A nanobody against an actinomycete carrier domain

The starting design was a 119-residue nanobody, modelled against the helices and an adjoining loop of a carrier domain-containing protein from Actinomycetes.

Target sequence: MTTPDPELVAVLRRHLPELAEDTPIAEDTPLAELGLDSMRAVDLLFDIEDTFGVVLPDEALRADTFTSPAGLRAALDRARSGVSG

Starting nanobody: QVQLVESGGGLVQAGGTLKLSCAASGSLSDDARMAWYRQAPGKQRELVASILSADLINYADSVKGRFTISKDNAENTLYLRMNSLKPEDTAVYYCKALERYDHKSLSYWGQGTQVTVSS

The two are predicted to dock like this:
């Protein structure tokens, strides 16, 4: 695994139940190939906002945010730093 | 502080209709994200329907065309109208609200209401 944030990895794996728990998740792997569909992405958005206490913008679902783990990490890092714009 | 209280669950025969309500006590903004989840015995809790914003409504494939989520901002209440109920819809249904302010969020869950659909 390449992430220093095990909490984010745990959240992500909760929404990818077909993925074996010892399979590493590559930063650039399309999450759709790992089983993330549109409804799972909505649930994942809720889970991220709830777990980390942050706000993701509504356009996150329409942008590249949920395309790959790298996009997700970048969005979370931005939200945790308090950048609002 | 927000508290969510679900109601409207019960026993209904297959093909029937129920309307669930989730009343929010306290101050919940009109742009809070809201959703219905459900958990059947021995299964993981699953997202059923959501209102992420006024124009962003989503449904699980298993309920599309049968369930309708709606929100009454004046009454601070979220609804789930469930038509054509099936035994596989049997579950405890939970309301979730995620309040957003500035760059922070805080979520609230209701206690759940039991829906039992008999064959």
């Amino acid at each position: 695994m390449t992430t220093p944030d095990p909490e984010l990895v745990a959240v992500l794996r909760r929404h990818l139940p077909e993925l074996a728990e010892d399979t590493p998740i590559a930063e650039d792997t399309p999450l759709a190939e790992l089983g993330l569909d549109s409804m799972r992405a909505v649930d994942l958005l809720f889970d991220i906002e709830d777990t980390f206490g942050v706000v993701l913008p509504d356009e996150a679902l329409r942008a590249d945010t949920f395309t790959s783990p790298a996009g997700l990490r970048a969005a979370l890092d931005r939200a945790r730093s308090g950048v609002s714009g | 502080q927000v508290q969510l209280v679900e109601s409207g669950g019960g026993l209904v025969q297959a093909g029937g209709t129920l309307k669930l309500s989730c009343a929010a006590s306290g101050s919940l903004s009109d742009d809070a994200r809201m959703a219905w989840y459900r958990q059947a015995p021995g299964k993981q809790r699953e997202l059923v329907a959501s209102i992420l914003s006024a124009d962003l409504i989503n449904y699980a494939d298993s309920v599309k065309g049968r369930f309708t989520i709606s929100k009454d901002n004046a009454e601070n209440t979220l609804y789930l109208r469930m038509n054509s109920l099936k035994p596989e819809d049997t579950a405890v249904y939970y309301c979730k609200a995620l309040e957003r302010y500035d760059h922070k969020s805080l979520s609230y869950w209701g206690q759940g209401t039991q829906v039992t659909v008999s064959s």

Numbering runs sequentially along each chain rather than by an antibody scheme. All structures and outcomes here were computed, with effects judged at the predicted interface, and none was measured.

The binder's Ala35, Ser50, Leu52 and Leu98 gathered around target Phe46, while framework Tyr37 and Leu47 met target Asp43. Binder Arg33 in CDR1 formed salt bridges with target Glu49 and Asp58, and CDR3 followed the target's loop from Gly53 to Val55. Each variant was compared with its parent, the best design up to that point.

1. Ser50Leu and Leu52Ile altered CDR2 residues lying against target Phe46, with Leu52 also meeting target Val42 and Leu61. His103Tyr replaced a CDR3 contact with target Gly82. For this variant, the interface was predicted to bind worse. Leu50 added target Val42, but Ile52 kept only Leu61 and Tyr103 merely grazed the target loop, so lost packing probably outweighed the gain.

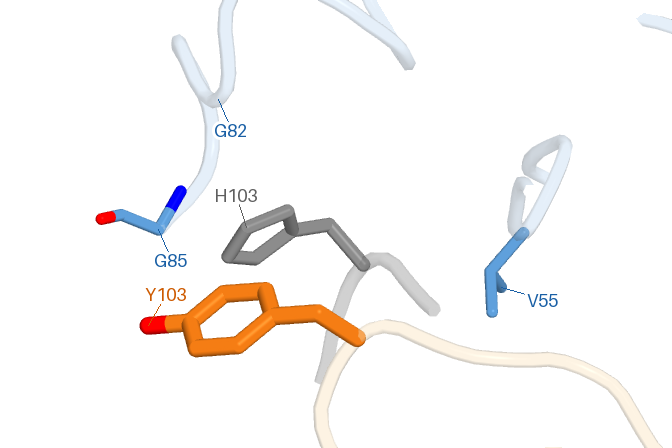
His103Tyr near target Val55, Gly82 and Gly85, with the old side chain gray, the new one orange and target residues blue. Each close-up shows one of several predicted models, with close polar atoms joined by dashes; the text counts only contacts that most of the models share.

2. Leu56Met and Asp102Tyr changed residues that just brushed target Arg62 and Val55, respectively. Ser105Ala removed a CDR3 hydroxyl bonded to the backbone of target Glu49 and Val54. With these swaps, the complex was expected to be more stable, and the variant became the parent. Met56 lay against target Leu61 and Arg62, Ala105 nestled into the loop with its backbone bond to target Gly53 intact, and Tyr102 made no lasting contact. Added nonpolar packing may explain the gain.

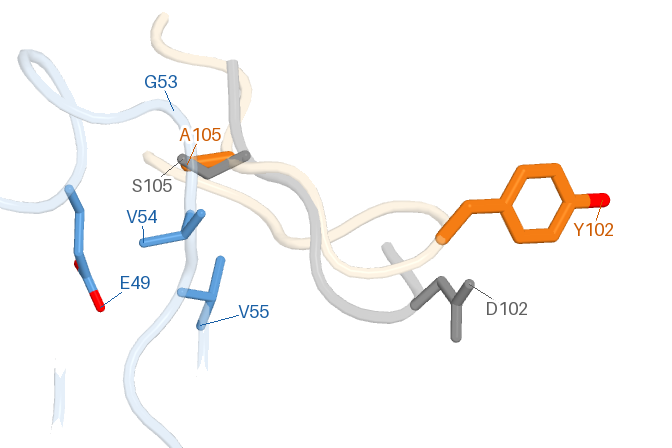
Ser105Ala and Asp102Tyr with target Glu49, Gly53, Val54 and Val55.

3. Arg33Asn removed the binder's salt bridges to target Glu49 and Asp58, while Ser50Trp and Leu98Lys changed neighbours of target Phe46. Following these swaps, predicted binding was sharply reduced. The nanobody could not be placed reliably. Asparagine lacks arginine's reach and charge, though a bulky ring or a new charge beside that phenylalanine could also have hurt.

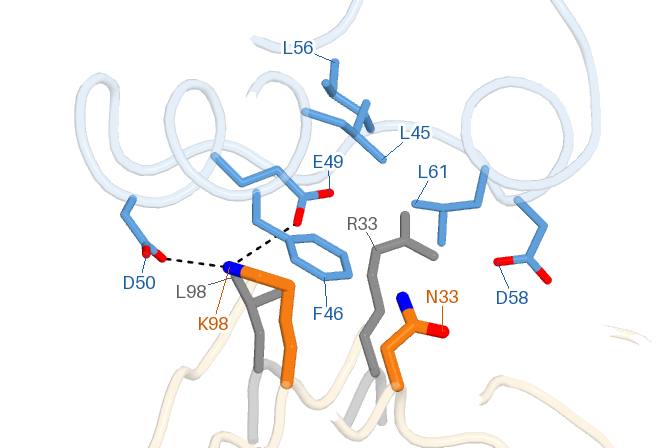
Arg33Asn and Leu98Lys with target residues including Phe46, Glu49 and Asp58.

4. Arg33Ala cut back the same arginine, which also leaned on target Leu45 and Phe46 and bonded to the backbone of target Leu56. Met56Phe changed the binder's contact with target Leu61 and Arg62. The model expected binding to fall steeply. No dependable arrangement emerged, plausibly because alanine can supply little of what that arginine did.

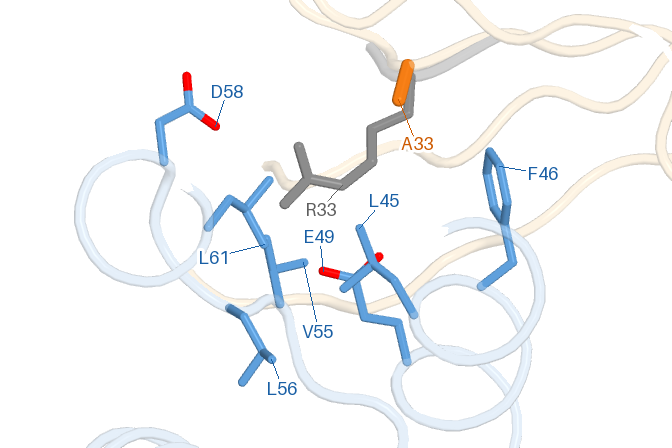
Arg33Ala, laid onto the parent's pose, with target Leu45, Phe46, Glu49 and Asp58.

5. Met56Leu and Ala105Ser restored starting residues beside target Leu61 and the target loop, and Lys104Arg changed a residue at that loop's fringe. Introducing them lowered the predicted affinity. Binder Leu56 no longer engaged target Arg62, and Arg104 stayed peripheral. Ser105 regained its side-chain hydrogen bonds but lost the backbone bond to target Gly53, suggesting a less snug fit.

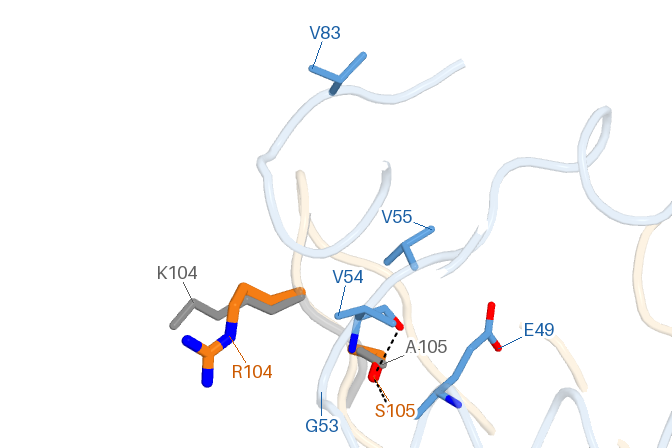
Ala105Ser and Lys104Arg with target Glu49, Gly53, Val54 and Val55.

6. Ala35Gly removed a methyl resting on target Phe46, Arg100His replaced a salt-bridge partner of target Asp58, and Ser107Thr altered a hydrogen-bond partner of target Asp50. This variant was modelled as binding worse. Gly35 made no steady contact, His100 bonded to target Glu49 instead, and Thr107 kept its bond. Binder Ala105 also lost its backbone bond to target Gly53, so loosening at several points seemed likely.

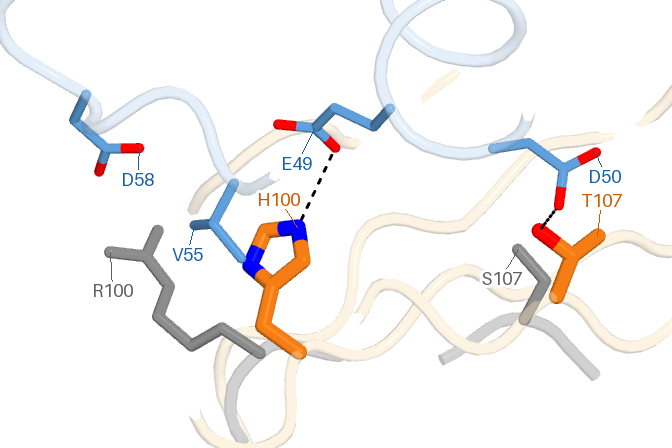
Arg100His and Ser107Thr with target Glu49, Asp50, Val55 and Asp58.

7. Arg33Glu reversed the charge facing target Glu49 and Asp58. Ser50Arg enlarged a residue close to target Val42 and Phe46, and Asp55Glu lengthened one paired with target Arg62. The resulting complex was predicted to be far less stable. Its geometry was uncertain, but a glutamate among acids and an arginine over a hydrophobic patch were both plausible liabilities.

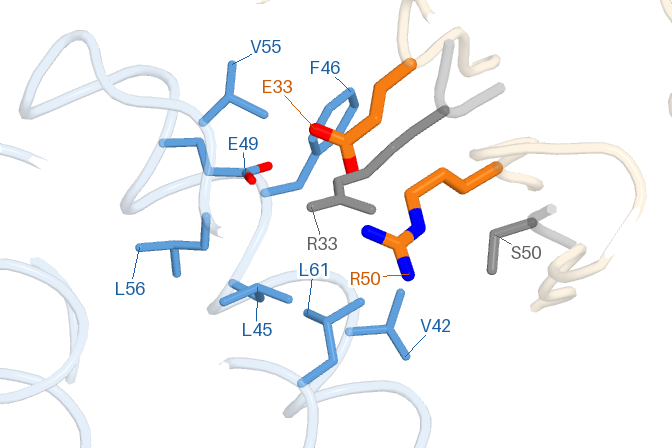
Arg33Glu and Ser50Arg with target Val42, Phe46 and Glu49.

8. Met56Asn changed the residue against target Leu61 and Arg62, Tyr59Ser one skimming target Met39, and Ser107Asp the partner of target Asp50. Following these swaps, computed binding was greatly reduced. Asn56 hardly reached target Leu61, Ser59 remained marginal, and Asp107 put its negative charge close to target Asp50. Repulsion and lost packing probably outweighed the contacts that binder Arg33 and Arg100 gained.

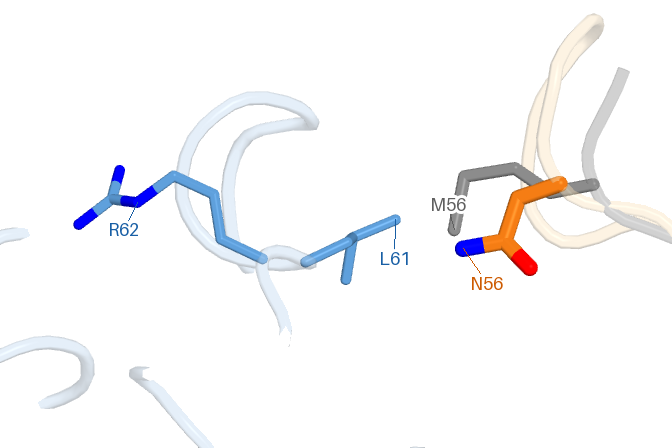
Met56Asn with target Leu61 and Arg62.

9. Arg33Asn, Leu52Ile and Leu98Phe all changed residues bordering target Phe46. The model expected binding to drop a long way and found no convincing placement. Both leucine swaps kept hydrophobic character, so altered shape, the missing arginine or both may have been responsible.

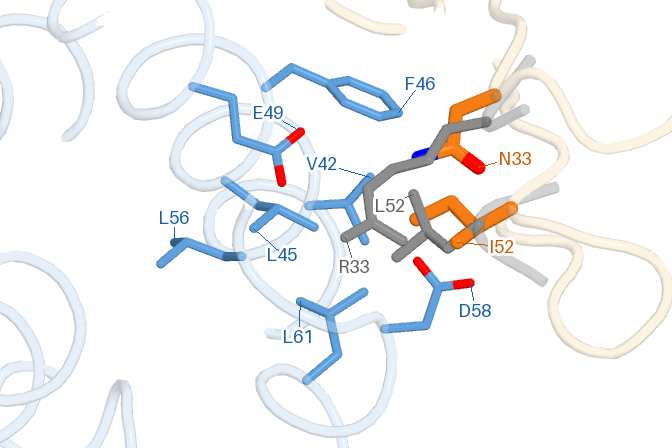
Arg33Asn and Leu52Ile with target Val42, Leu45, Phe46 and Glu49.

10. Leu52Phe enlarged the residue covering target Val42, Leu45 and Phe46. Asn58Arg changed one against target Met39 and Val42, and Ser107Asp again faced target Asp50. Introducing these swaps lowered the predicted affinity greatly. With no trustworthy pose, crowding of the hydrophobic patch and repulsion between the aspartates remained conjectures.

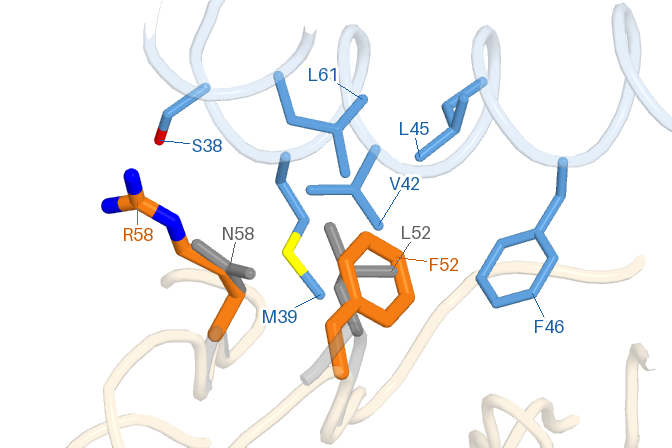
Leu52Phe and Asn58Arg, laid onto the parent's pose, with target Met39, Val42, Leu45 and Phe46.

11. Ser50Gln lengthened the small residue near target Val42 and Phe46, and Asp55Asn neutralized the salt-bridge partner of target Arg62. For this variant, the interface was predicted to bind far worse. The docking was unresolved. Glutamine may have been too large for the space, but the lost charge could equally have mattered.

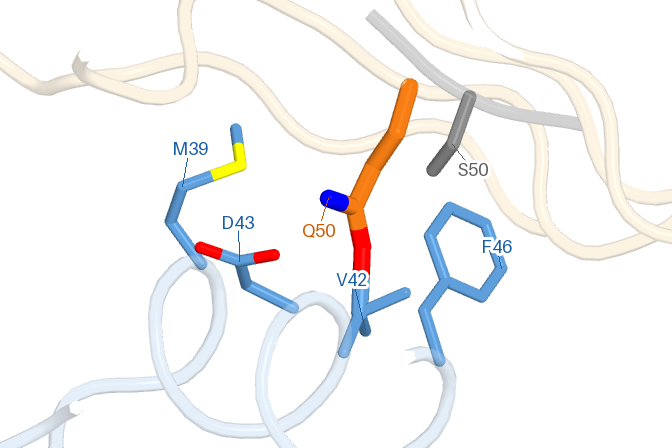
Ser50Gln with target Met39, Val42, Asp43 and Phe46.

12. Arg33Asn came with Asn58Val, beside target Met39 and Val42, and Lys96Tyr, which replaced a CDR3 residue lying on target Phe46 and paired with target Asp50. The complex was expected to be much less stable. No clear binding mode appeared, perhaps because the positive charges answering target Glu49 and Asp50 went together.

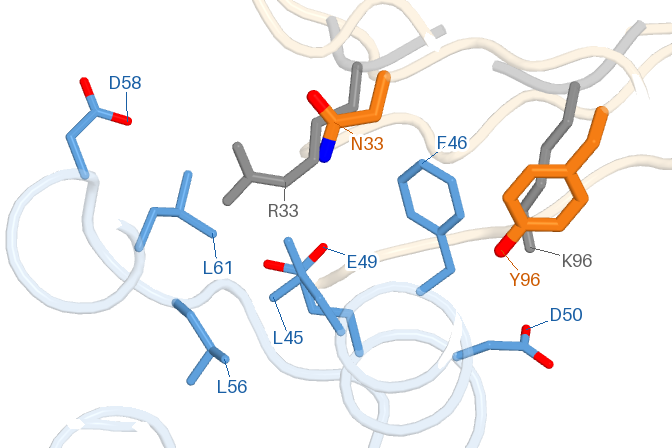
Arg33Asn and Lys96Tyr with target Phe46, Glu49, Asp50 and Asp58.

13. Leu52Lys and Met56Asp put charges where the binder covered target Phe46 and Leu61, respectively, and Ala105Ser restored the hydroxyl at the target loop. Following these swaps, predicted binding was severely reduced. The model settled on no reliable complex. Burying charges against nonpolar side chains is costly and seemed the likeliest cause.

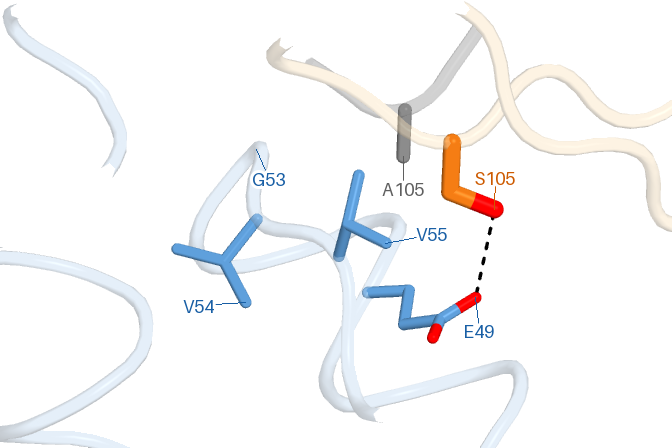
Ala105Ser with target Glu49, Gly53, Val54 and Val55.

14. Met34Ile changed a residue in faint contact with target Phe46, Ser53Lys one near target Asp58 and Arg62, and Asn58Phe one against target Met39 and Val42. The model expected binding to rise, and this variant became the parent. Phe58 rested on target Val42, while Ile34 and Lys53 stayed marginal and binder Arg33 lost its bridge to target Asp58. An aromatic ring may suit that valine, but the contacts did not clearly explain the gain.

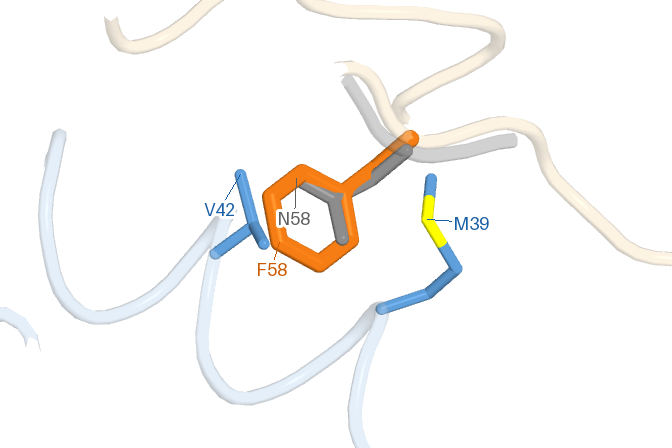
Asn58Phe with target Met39 and Val42.

15. Arg100Glu reversed the charge of a residue that now simply lay on target Val55, and Ala105Ser changed the one against target Gly53 and Val54. Introducing the pair raised the predicted affinity, giving a new parent. Glu100 kept the valine contact, and binder Lys53 settled against target Asp58. Ser105 bonded to the backbone of target Glu49 while retaining the Gly53 backbone bond, unlike in variant 5. That may have helped, although the serine's value evidently depended on context.

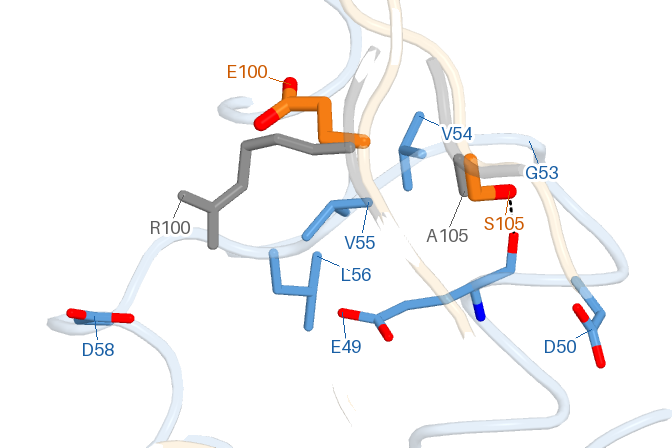
Ala105Ser and Arg100Glu with target Glu49, Gly53, Val54 and Val55.

16. Lys96Trp replaced the salt-bridge partner of target Asp50, His103Ile a residue on target Val83, and Lys104Ser one grazing target Gly53. This variant was predicted to bind worse. Trp96 kept target Phe46, Ile103 kept Val83, and Ser104 bonded to the Gly53 backbone. However, the Asp50 bridge vanished and binder Arg33 and Ala35 lost packing, which a new bridge from binder Lys53 to target Asp58 apparently could not offset.

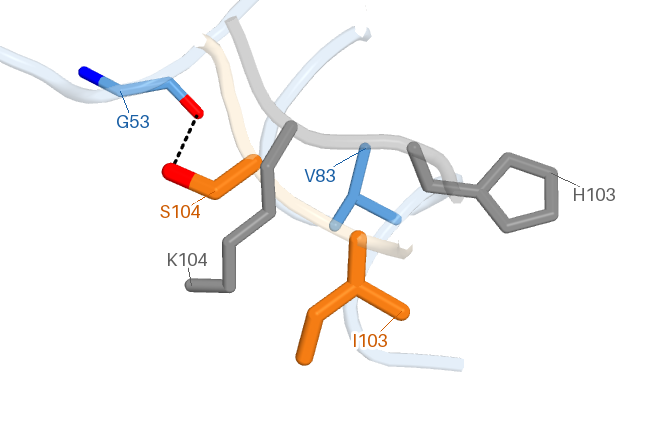
His103Ile and Lys104Ser with target Gly53 and Val83.

17. Leu52Phe, over target Val42, Leu45 and Phe46, came with Lys104Arg near target Gly53 and Ser107Thr at target Asp50. The complex was expected to be far less stable. Phe52 spread to target Asp58 and Leu61, while binder Arg33 lost its hold on target Leu45 and Leu61. Arg104 stayed peripheral and Thr107 kept its bond. The ring may have displaced Arg33, though with new salt bridges also forming, the contacts explained so large a drop poorly.

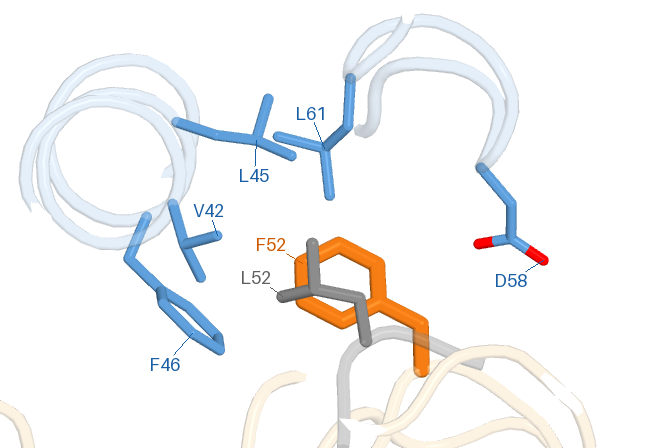
Leu52Phe with target Val42, Leu45, Phe46, Asp58 and Leu61.

18. Arg33Lys kept the positive charge of the residue linking target Glu49, Leu61 and the Leu56 backbone, and Glu99Phe changed one that scarcely met target Val55. Following these swaps, predicted binding was greatly reduced. Lys33 retained the Glu49 bridge but lost the backbone bond and Leu61. Phe99 found no steady partner, and binder His103 left target Val83. Charge alone seemed insufficient at position 33, though Phe99 may have shared the blame.

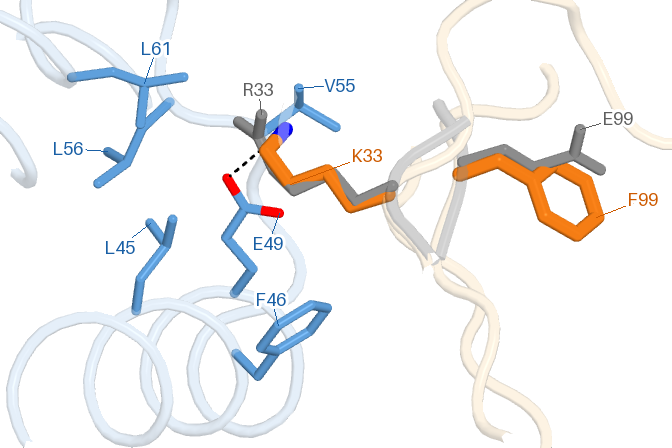
Arg33Lys and Glu99Phe with target Phe46, Glu49, Val55 and Leu56.

Variant 15 was the best overall, predicted to bind far better than the start and with a confidently modelled interface. It carried Met34Ile, Ser53Lys, Leu56Met, Asn58Phe, Arg100Glu and Asp102Tyr, with position 105 back at serine.

Final nanobody: QVQLVESGGGLVQAGGTLKLSCAASGSLSDDARIAWYRQAPGKQRELVASILKADMIFYADSVKGRFTISKDNAENTLYLRMNSLKPEDTAVYYCKALEEYYHKSLSYWGQGTQVTVSS

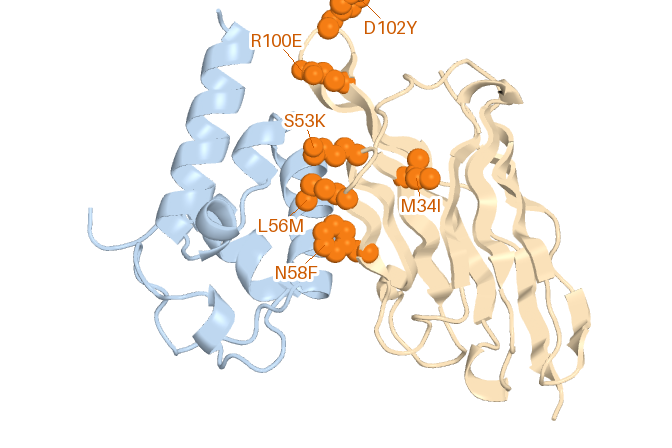
The final complex, with the target pale blue, the binder pale orange and side chains that differ from the start as orange spheres.

Since swaps always came in groups, individual preferences are inferences. The predictions favor arginine at binder position 33, where it can cover target Leu45 and Phe46, pair with Glu49 and bond to the target's Leu56 backbone. Every variant lacking it fared far worse. Around target Val42 and Phe46, they favor binder leucines at 52 and 98 and small residues at 35 and 50, extended by binder Phe58 on target Val42 and binder Met56 on target Leu61. The binder's Tyr37 and Leu47 stayed beside target Asp43 but were never varied.

At target Asp50, the predictions favor a positive charge from binder Lys96 and a hydroxyl from binder Ser107. Along the target loop, they favor serine or alanine at binder 105, with its backbone bonded to target Gly53. They argue against acids at binder 33 or 107, bulk at 50 or 52, and charged or polar replacements for the binder residues covering the hydrophobic patch.